# Side-chain substitutions in a minibinder against an MPN domain

A tyrosine near the end of a helix is the landmark of the site examined here. It belongs to an MPN domain-containing protein from the Bacteroidota/Chlorobiota group, and the binder set against it is a helical protein of 87 residues. Structures and outcomes alike are computed predictions, and no binding has been measured.

Target sequence: MTKEFHTNISQITLQYQRKVKANERPKISSALRAYQLFRANWDDMTINLFEEFKILLLDRNNCCMGIVPIAKGGVSGVTVDPKLIFASALKARACGIILGHNHPSGGLKASSADKAITRKIVQGAHYLDISILDHLIVTDDEYYSMADDNLVSFTL

Starting binder sequence: GRRRLERLFQAFLAVLLDYYKDDPEKVQALAAELENSGLSARERIQLIAEFAVEALDDGDLEVAEKIFDILMDFIEAAIEDDEEFSQ

This is the structural model for those sequences.
Amino acid sequence: MTKEFHTNISQITLQYQRKVKANERPKISSALRAYQLFRANWDDMTINLFEEFKILLLDRNNCCMGIVPIAKGGVSGVTVDPKLIFASALKARACGIILGHNHPSGGLKASSADKAITRKIVQGAHYLDISILDHLIVTDDEYYSMADDNLVSFTL
Amino acid sequence: GRRRLERLFQAFLAVLLDYYKDDPEKVQALAAELENSGLSARERIQLIAEFAVEALDDGDLEVAEKIFDILMDFIEAAIEDDEEFSQ
Repeated sequence: MTKEFHTNISQITLQYQRKVKANERPKISSALRAYQLFRANWDDMTINLFEEFKILLLDRNNCCMGIVPIAKGGVSGVTVDPKLIFASALKARACGIILGHNHPSGGLKASSADKAITRKIVQGAHYLDISILDHLIVTDDEYYSMADDNLVSFTL
Repeated sequence: GRRRLERLFQAFLAVLLDYYKDDPEKVQALAAELENSGLSARERIQLIAEFAVEALDDGDLEVAEKIFDILMDFIEAAIEDDEEFSQ
């Protein structure tokens, strides 16, 4: 009769879990403030072990709505799916995004792949009326801001 | 190019027509959108994004995934067709 195919899979949590009232959201006024939010919400056990890519979602006042993990264990060139970034931002109704990834080595140099994916995300976000404000490389005690260094154009 | 953008938009509309087939008012509204030839690529992207989020909000994850896949392909095609980005 029946042969069942059991497909218990995790539902992707594009769910926005509101932990902080809107008037209590931290304002991101600088790359340093963005780094502080990434660092405080990055696992101390993994920040020096493997690469992760995460995003901060911003409301219309540039206040942080939350952090979303996007990818783990990246390799040069193709570690990040823009679909998950944009789906997360659209579901949360974010107006802005700050990109971030760690370098376990402690190095702060952006690769050509890092720049290429940043440009691709900026181009796509333009069509969605979502601002990409920066891409930070983070370590356990330092950061590098691509926007502050004008490494990539974040305005179109 | 423009043929790919039109094909992708038609695929999106087919998903919507199936999703709302039991709602005549929604079908009529969608038919009016089909007759509106003036939508830019940007406006079409924003329309597709609105329905992708609506499907997520309704909890229909299979439909939402289909619409998000079309959205990503459409954006990619729009970037390839846009001289500001392809230069």

The tyrosine is the target's Tyr127, which lies near Leu128 and the loop residue Asp129. Another target helix presents Phe86, Ala87 and Leu90 between Lys83 and Lys91. The binder covers this surface with helices 3 and 4. Each step makes substitutions in the working design, the best binder so far, and is compared with it.

## R42K

With R42K, predicted binding is stronger. Arg42, on binder helix 3, packs against the target's Tyr127, forms a salt bridge with Asp129 and donates a hydrogen bond to the backbone of His126. Lysine gives up that hydrogen bond but keeps the packing and the salt bridge, so the bond appears dispensable.

Elsewhere, the binder's Glu65 gains a salt bridge to the target's Lys83, while the binder's Phe85 loses contact with the target's Gln123 and Leu156. Which shift matters most is unclear. R42K enters the working design.

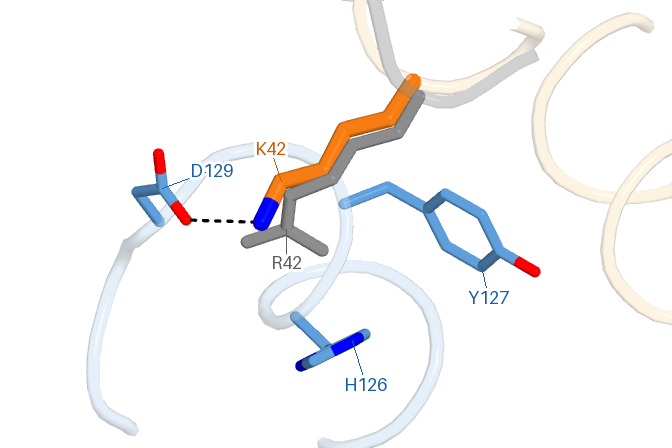
R42K beside the target's His126, Tyr127 and Asp129, with the old side chain gray, the new one orange and target residues blue. Each close-up shows one of several predicted models, with close polar atoms joined by dashes; a bond that most other predictions lack is treated as absent in the text.

## K42Q/D57N/F68K/I75L

K42Q/D57N/F68K/I75L makes predicted binding far weaker, and the model cannot place the binder with confidence. Neutral amides replace Lys42 and Asp57, which paired with the target's Asp129 and Lys91. Lysine replaces Phe68, which rested on the target's Lys83 and Ala87, and leucine reshapes the side chain that met the target's Leu128. Lost charge pairs and a positive charge near Lys83 are plausible causes, but their effects cannot be separated.

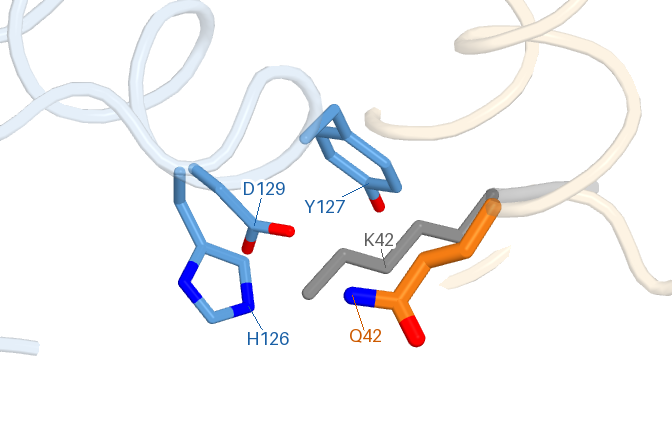
K42Q, with the variant laid onto the earlier design's pose, near the target's His126, Tyr127 and Asp129.

## Q46S/E83Q

Predicted binding is weaker with Q46S/E83Q. Gln46, on helix 3, hydrogen-bonds to the target's Asp129, whereas the shorter serine makes no lasting contact. Binder position 83 only grazes the target's Gln123 with either side chain. Lost reach at position 46 is the likelier explanation, and a new contact between the binder's Ile75 and the target's Tyr127 does not compensate.

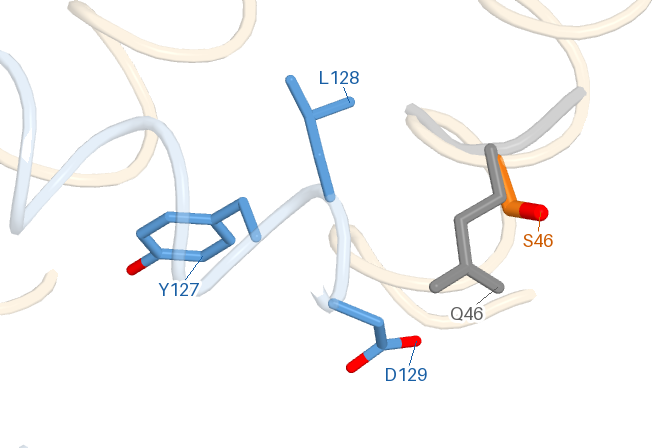
Q46S beside the target's Tyr127, Leu128 and Asp129.

## R3E

R3E leaves predicted binding essentially unchanged. The charge reversal falls on helix 1, where neither side chain holds a contact with the target. The binder's Glu83 gains a hydrogen bond to the target's Gln123, and the binder's Glu65 loses its salt bridge, with no net benefit. The working design keeps Arg3.

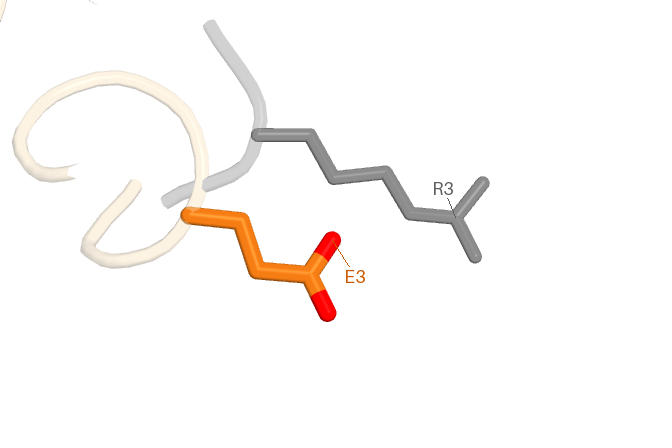
R3E, with no target residue close enough to draw.

## L71F/I79V

For L71F/I79V, both on helix 4, predicted binding is much weaker. Leu71 only brushes the target's Leu90, while phenylalanine packs against Phe86 and Leu128. Valine at position 79, a carbon smaller than isoleucine, keeps the target's Gln123 but loses Tyr127.

The binder's Ala49 and Ile75 also lose the target's Leu90 and Leu128, respectively, and the Glu65 salt bridge breaks. The rigid ring may displace its neighbors, or valine may leave a gap at the tyrosine. Either way, new contacts do not guarantee a better fit.

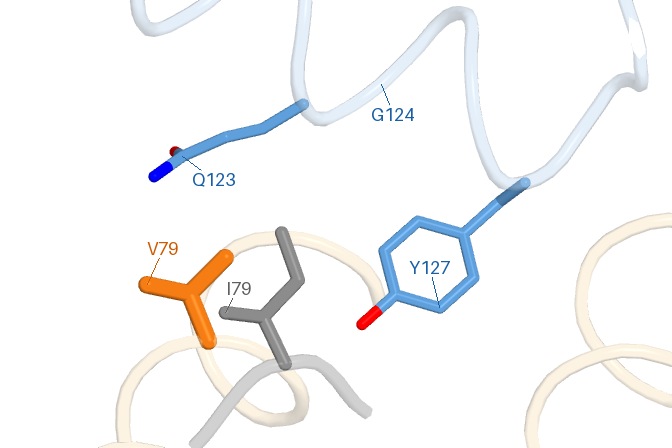
I79V beside the target's Gln123, Gly124 and Tyr127.

## A49G/E65D/M72P/I75F

The combination A49G/E65D/M72P/I75F weakens predicted binding sharply, leaving no reliable pose. Glycine removes the methyl group that met the target's Leu90, aspartate shortens the acid paired with its Lys83, and phenylalanine adds bulk against its Leu128. Proline replaces a methionine that lay across the target's Pro82, Lys83 and Phe86. Lacking a backbone NH, proline may also distort helix 4, though no single substitution can be blamed.

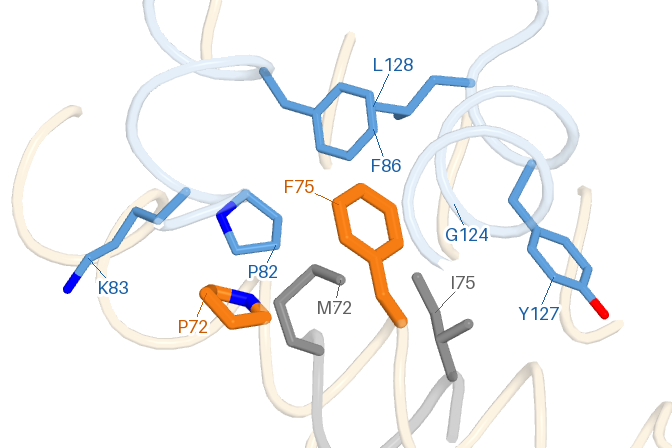
I75F and M72P among the target's Pro82, Lys83, Phe86, Gly124, Tyr127 and Leu128.

## A31M/E62A/E65D/F74Y

A31M/E62A/E65D/F74Y gives stronger predicted binding. Only position 65, on helix 4, engages the target steadily, and aspartate keeps the salt bridge that glutamate made with Lys83. The binder's Glu83 also gains a hydrogen bond to the target's Gln123. A shorter acid may hold its partner with less loss of flexibility, but the other substitutions could act through the binder's own fold. All four are carried forward.

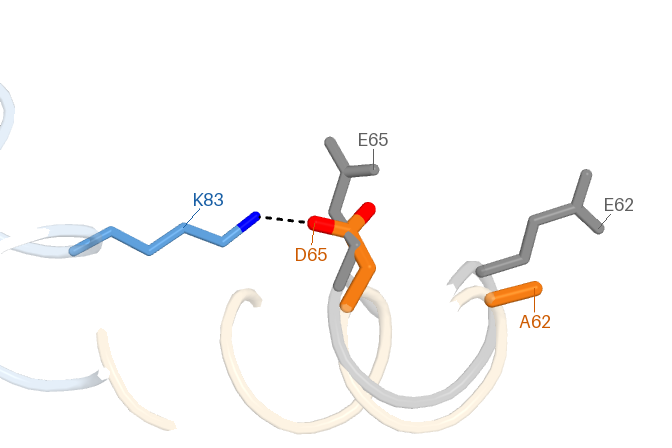
E65D and E62A, shown with the target's Lys83.

## V53I/D65E

Under V53I/D65E, predicted binding becomes weaker. Isoleucine packs on the target's Leu90 as valine did, but the restored Glu65 has no stable partner. The binder's Ala78 and Asp82 lose hydrogen bonds to the target's Tyr127, and its Glu83 loses the bond to Gln123. Glutamate formed the salt bridge in earlier designs, so its length alone is an incomplete explanation, and extra bulk at position 53 may contribute.

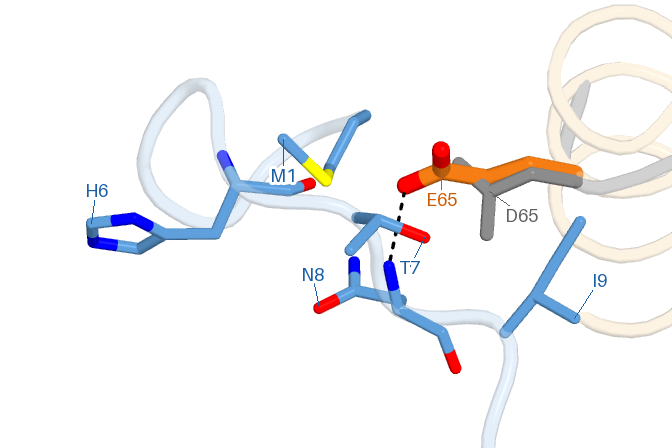
D65E, with the old binder laid onto the new pose, near the target's Met1, His6, Thr7, Asn8 and Ile9.

## A32D

Predicted binding is about the same after A32D. This helix 2 position has no steady contact before or after, so the added charge has no evident partner on the target. Ala32 stays.

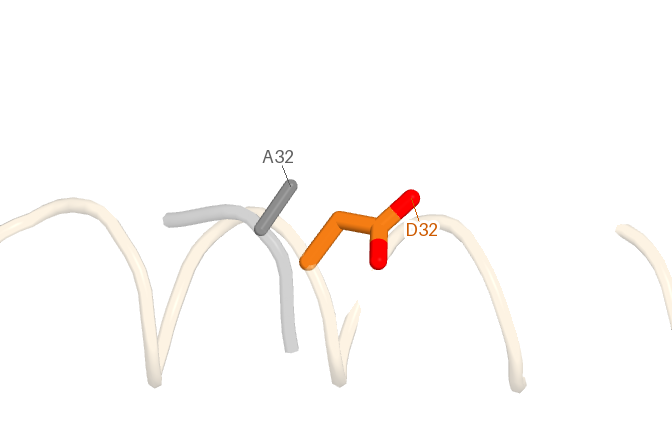
A32D, with no target residue within drawing range.

## A52G

A52G has no appreciable effect on predicted binding. Although it sits on helix 3 next to the binder's Val53, neither alanine nor glycine engages the target here. Glycine generally destabilizes helices, but no such cost is apparent. The substitution is not adopted.

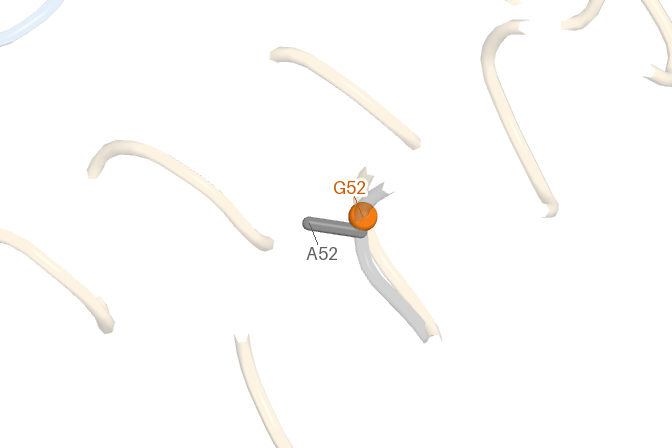
A52G, with no target residue near enough to show.

## A78W

A78W alone makes predicted binding far weaker, and no trustworthy pose emerges. Ala78, on helix 4, packs against the target's Tyr127, with a backbone hydrogen bond between the two residues. So close an approach probably leaves no room for tryptophan's double ring.

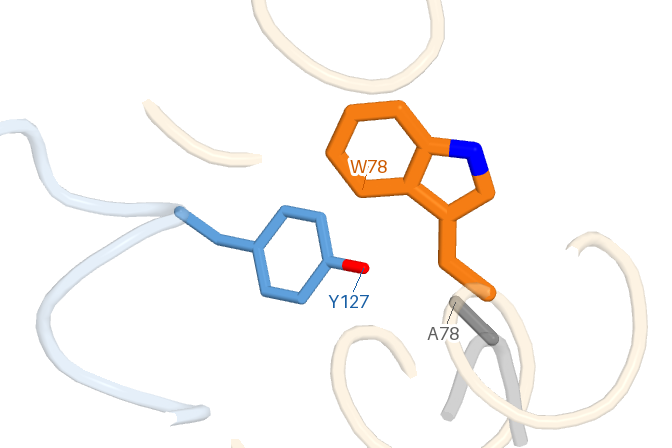
A78W beside the target's Tyr127.

## I75T/E83Y

With I75T/E83Y, predicted binding is again much weaker. Ile75 packs on the target's Leu128, whereas the smaller, polar threonine only skims Gly124 and Tyr127. Tyrosine at binder position 83 loses the hydrogen bond to the target's Gln123, and the backbone bond from the binder's Ala78 disappears too. Earlier working designs did without the Gln123 bond, which points to lost hydrophobic packing as the likelier cause.

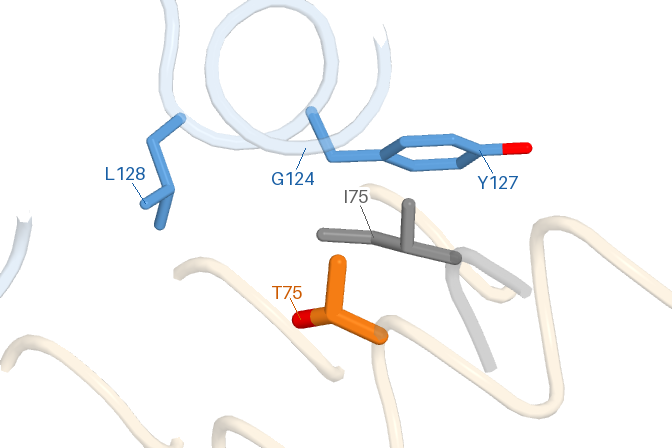
I75T beside the target's Gly124, Tyr127 and Leu128.

## D57E/A78Q

The pair D57E/A78Q yields weaker predicted binding. Lengthening the acid at position 57 switches its salt bridge from the target's Lys91 to the loop residue Arg93. Gln78 still packs on the target's Tyr127 but lacks alanine's backbone hydrogen bond. Flexible glutamine may be easier to accommodate than tryptophan while still hindering close approach, although the changed salt bridge could also be responsible.

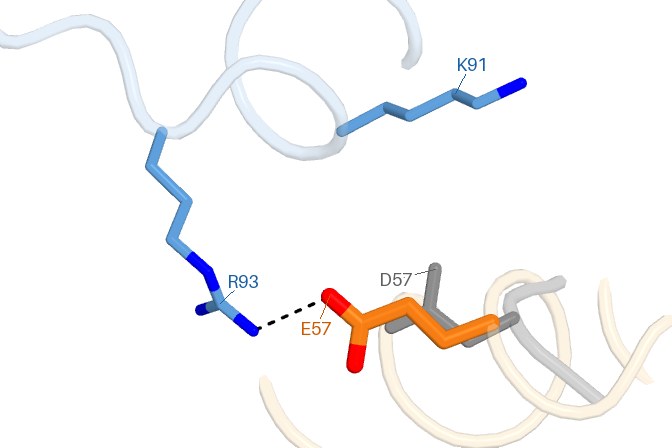
D57E beside the target's Lys91 and Arg93.

## L56Q/I79R

Predicted binding falls steeply with L56Q/I79R. Glutamine at position 56 packs on the target's Lys91, as leucine did. Arginine, however, makes only glancing contact with the target's Gln123 and Tyr127, where Ile79 had packed, and the binder's Glu83 loses its hydrogen bond. Together with the valine variant, this suggests that position 79 needs a hydrophobic side chain large enough to cover the tyrosine, though neither was tested alone.

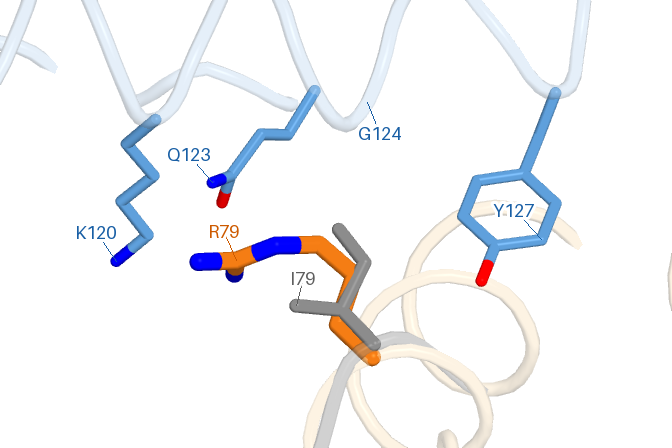
I79R, with the old binder laid onto the new pose, near the target's Lys120, Gln123, Gly124 and Tyr127.

## P24T/L71M

P24T/L71M makes predicted binding stronger. Position 24, on helix 2, has no steady target contact with either residue. Leu71 only grazes the target's Leu90 and Leu128, while methionine packs on both, and the binder's Ile75 now meets the target's Tyr127. An unbranched, flexible chain may fill this space where rigid phenylalanine fitted poorly, though a contribution from Thr24 cannot be excluded.

The gain comes despite losing the hydrogen bonds from the binder's Ala78 backbone and Glu83, so neither seems essential. Both substitutions join the working design.

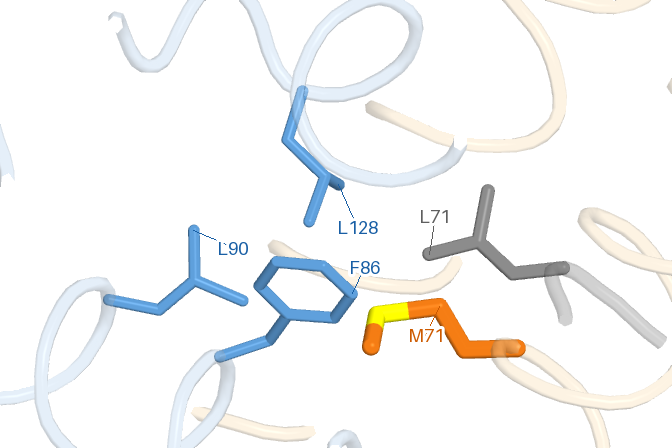
L71M beside the target's Phe86, Leu90 and Leu128.

## A11E/L61Y

A11E/L61Y brings little change in predicted binding. Position 11, on helix 1, remains without a target partner. Tyrosine at position 61 reaches the target's Ser10, a contact that leucine did not make, but this peripheral packing brings no evident gain. Neither substitution is kept.

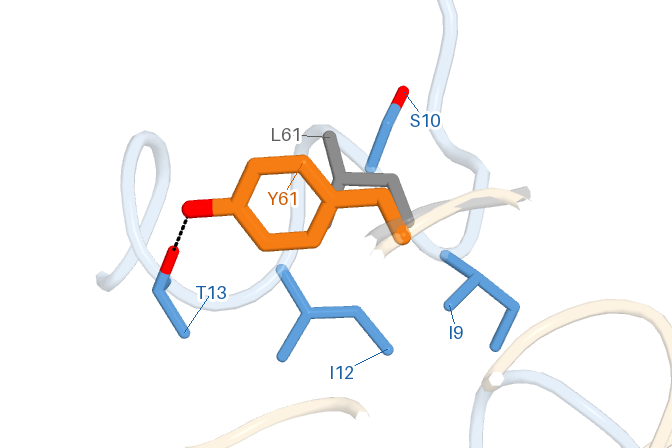
L61Y near the target's Ile9, Ser10, Ile12 and Thr13.

## V63S/S86A

Predicted binding holds level with V63S/S86A. Both positions belong to helix 4, but neither has a persistent target contact before or after, which probably explains why their polarity matters little. The working design is unchanged.

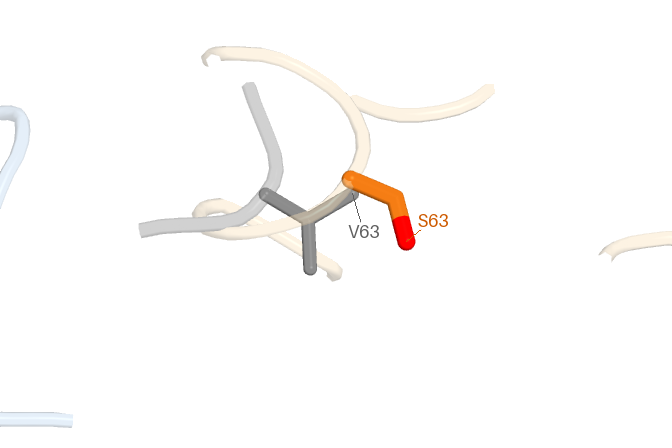
V63S, with no target residue close enough to appear.

## L56Y/F68W/D69Q/M72D

For L56Y/F68W/D69Q/M72D, predicted binding is far weaker. Tyr56 retains leucine's contact with the target's Lys91, and Trp68 adds Lys91 to phenylalanine's contacts with Lys83 and Ala87. Gln69 trades a salt bridge to the target's Lys83 for a hydrogen bond and packing. Asp72 loses methionine's contacts with the target's Pro82 and Phe86 and lies near its like-charged Asp81.

The pose shifts, separating the binder's Met71 from the target's Leu128, and its Ile79 from Tyr127. Repulsion and lost packing at position 72 are plausible causes, but the other substitutions may share responsibility.

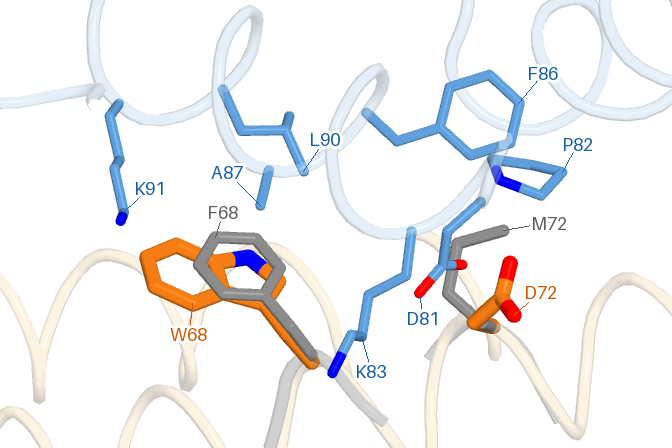
F68W and M72D among the target's Asp81, Pro82, Lys83, Phe86, Ala87, Leu90 and Lys91.

## The final design

The best design overall carries P24T/A31M/R42K/E62A/E65D/L71M/F74Y. Its predicted binding is far stronger than that of the starting binder, and its interface is modelled with confidence.

Final binder sequence: GRRRLERLFQAFLAVLLDYYKDDTEKVQALMAELENSGLSAKERIQLIAEFAVEALDDGDLAVADKIFDIMMDYIEAAIEDDEEFSQ

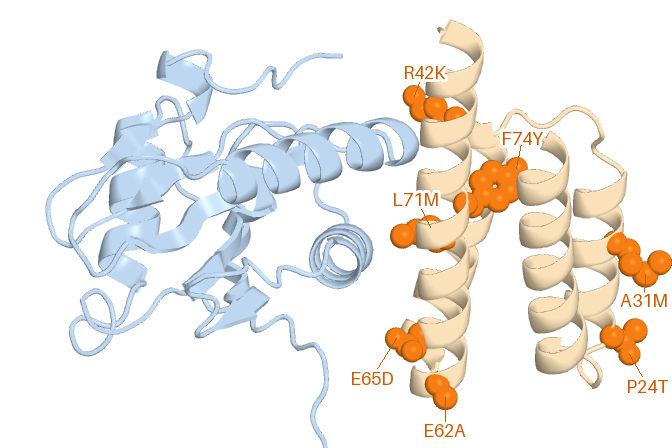
The whole final complex, with the target pale blue, the binder pale orange and side chains that differ from the start as orange spheres.

## What the target asks of a binder

The predictions favor close hydrophobic packing around the target's Tyr127 and Leu128, supplied by the binder's Ile45, Ile75 and Ile79, with a small alanine at position 78. Flexible Met71 spans the target's Leu128 and Leu90, and the binder's Ala49 and Val53 also cover Leu90. Binder residues Phe68 and Met72 lie over the target surface from Pro82 to Ala87, while Leu56 rests on Lys91.

Around this core, the favored design matches polar partners. The binder's Lys42 and Gln46 engage the target's Asp129, and its Asp82 hydrogen-bonds to Tyr127. Binder Asp57 pairs with target Lys91, and binder Asp65 and Asp69 pair with target Lys83.

The clearest predicted liability is bulk at binder position 78. Evidence from combined substitutions also argues against smaller or polar residues at 75 and 79, a rigid ring at 71, proline or an acid at 72, a short side chain at 46, and neutralizing the paired charges. Changes confined to positions outside this interface generally leave predicted binding where it was.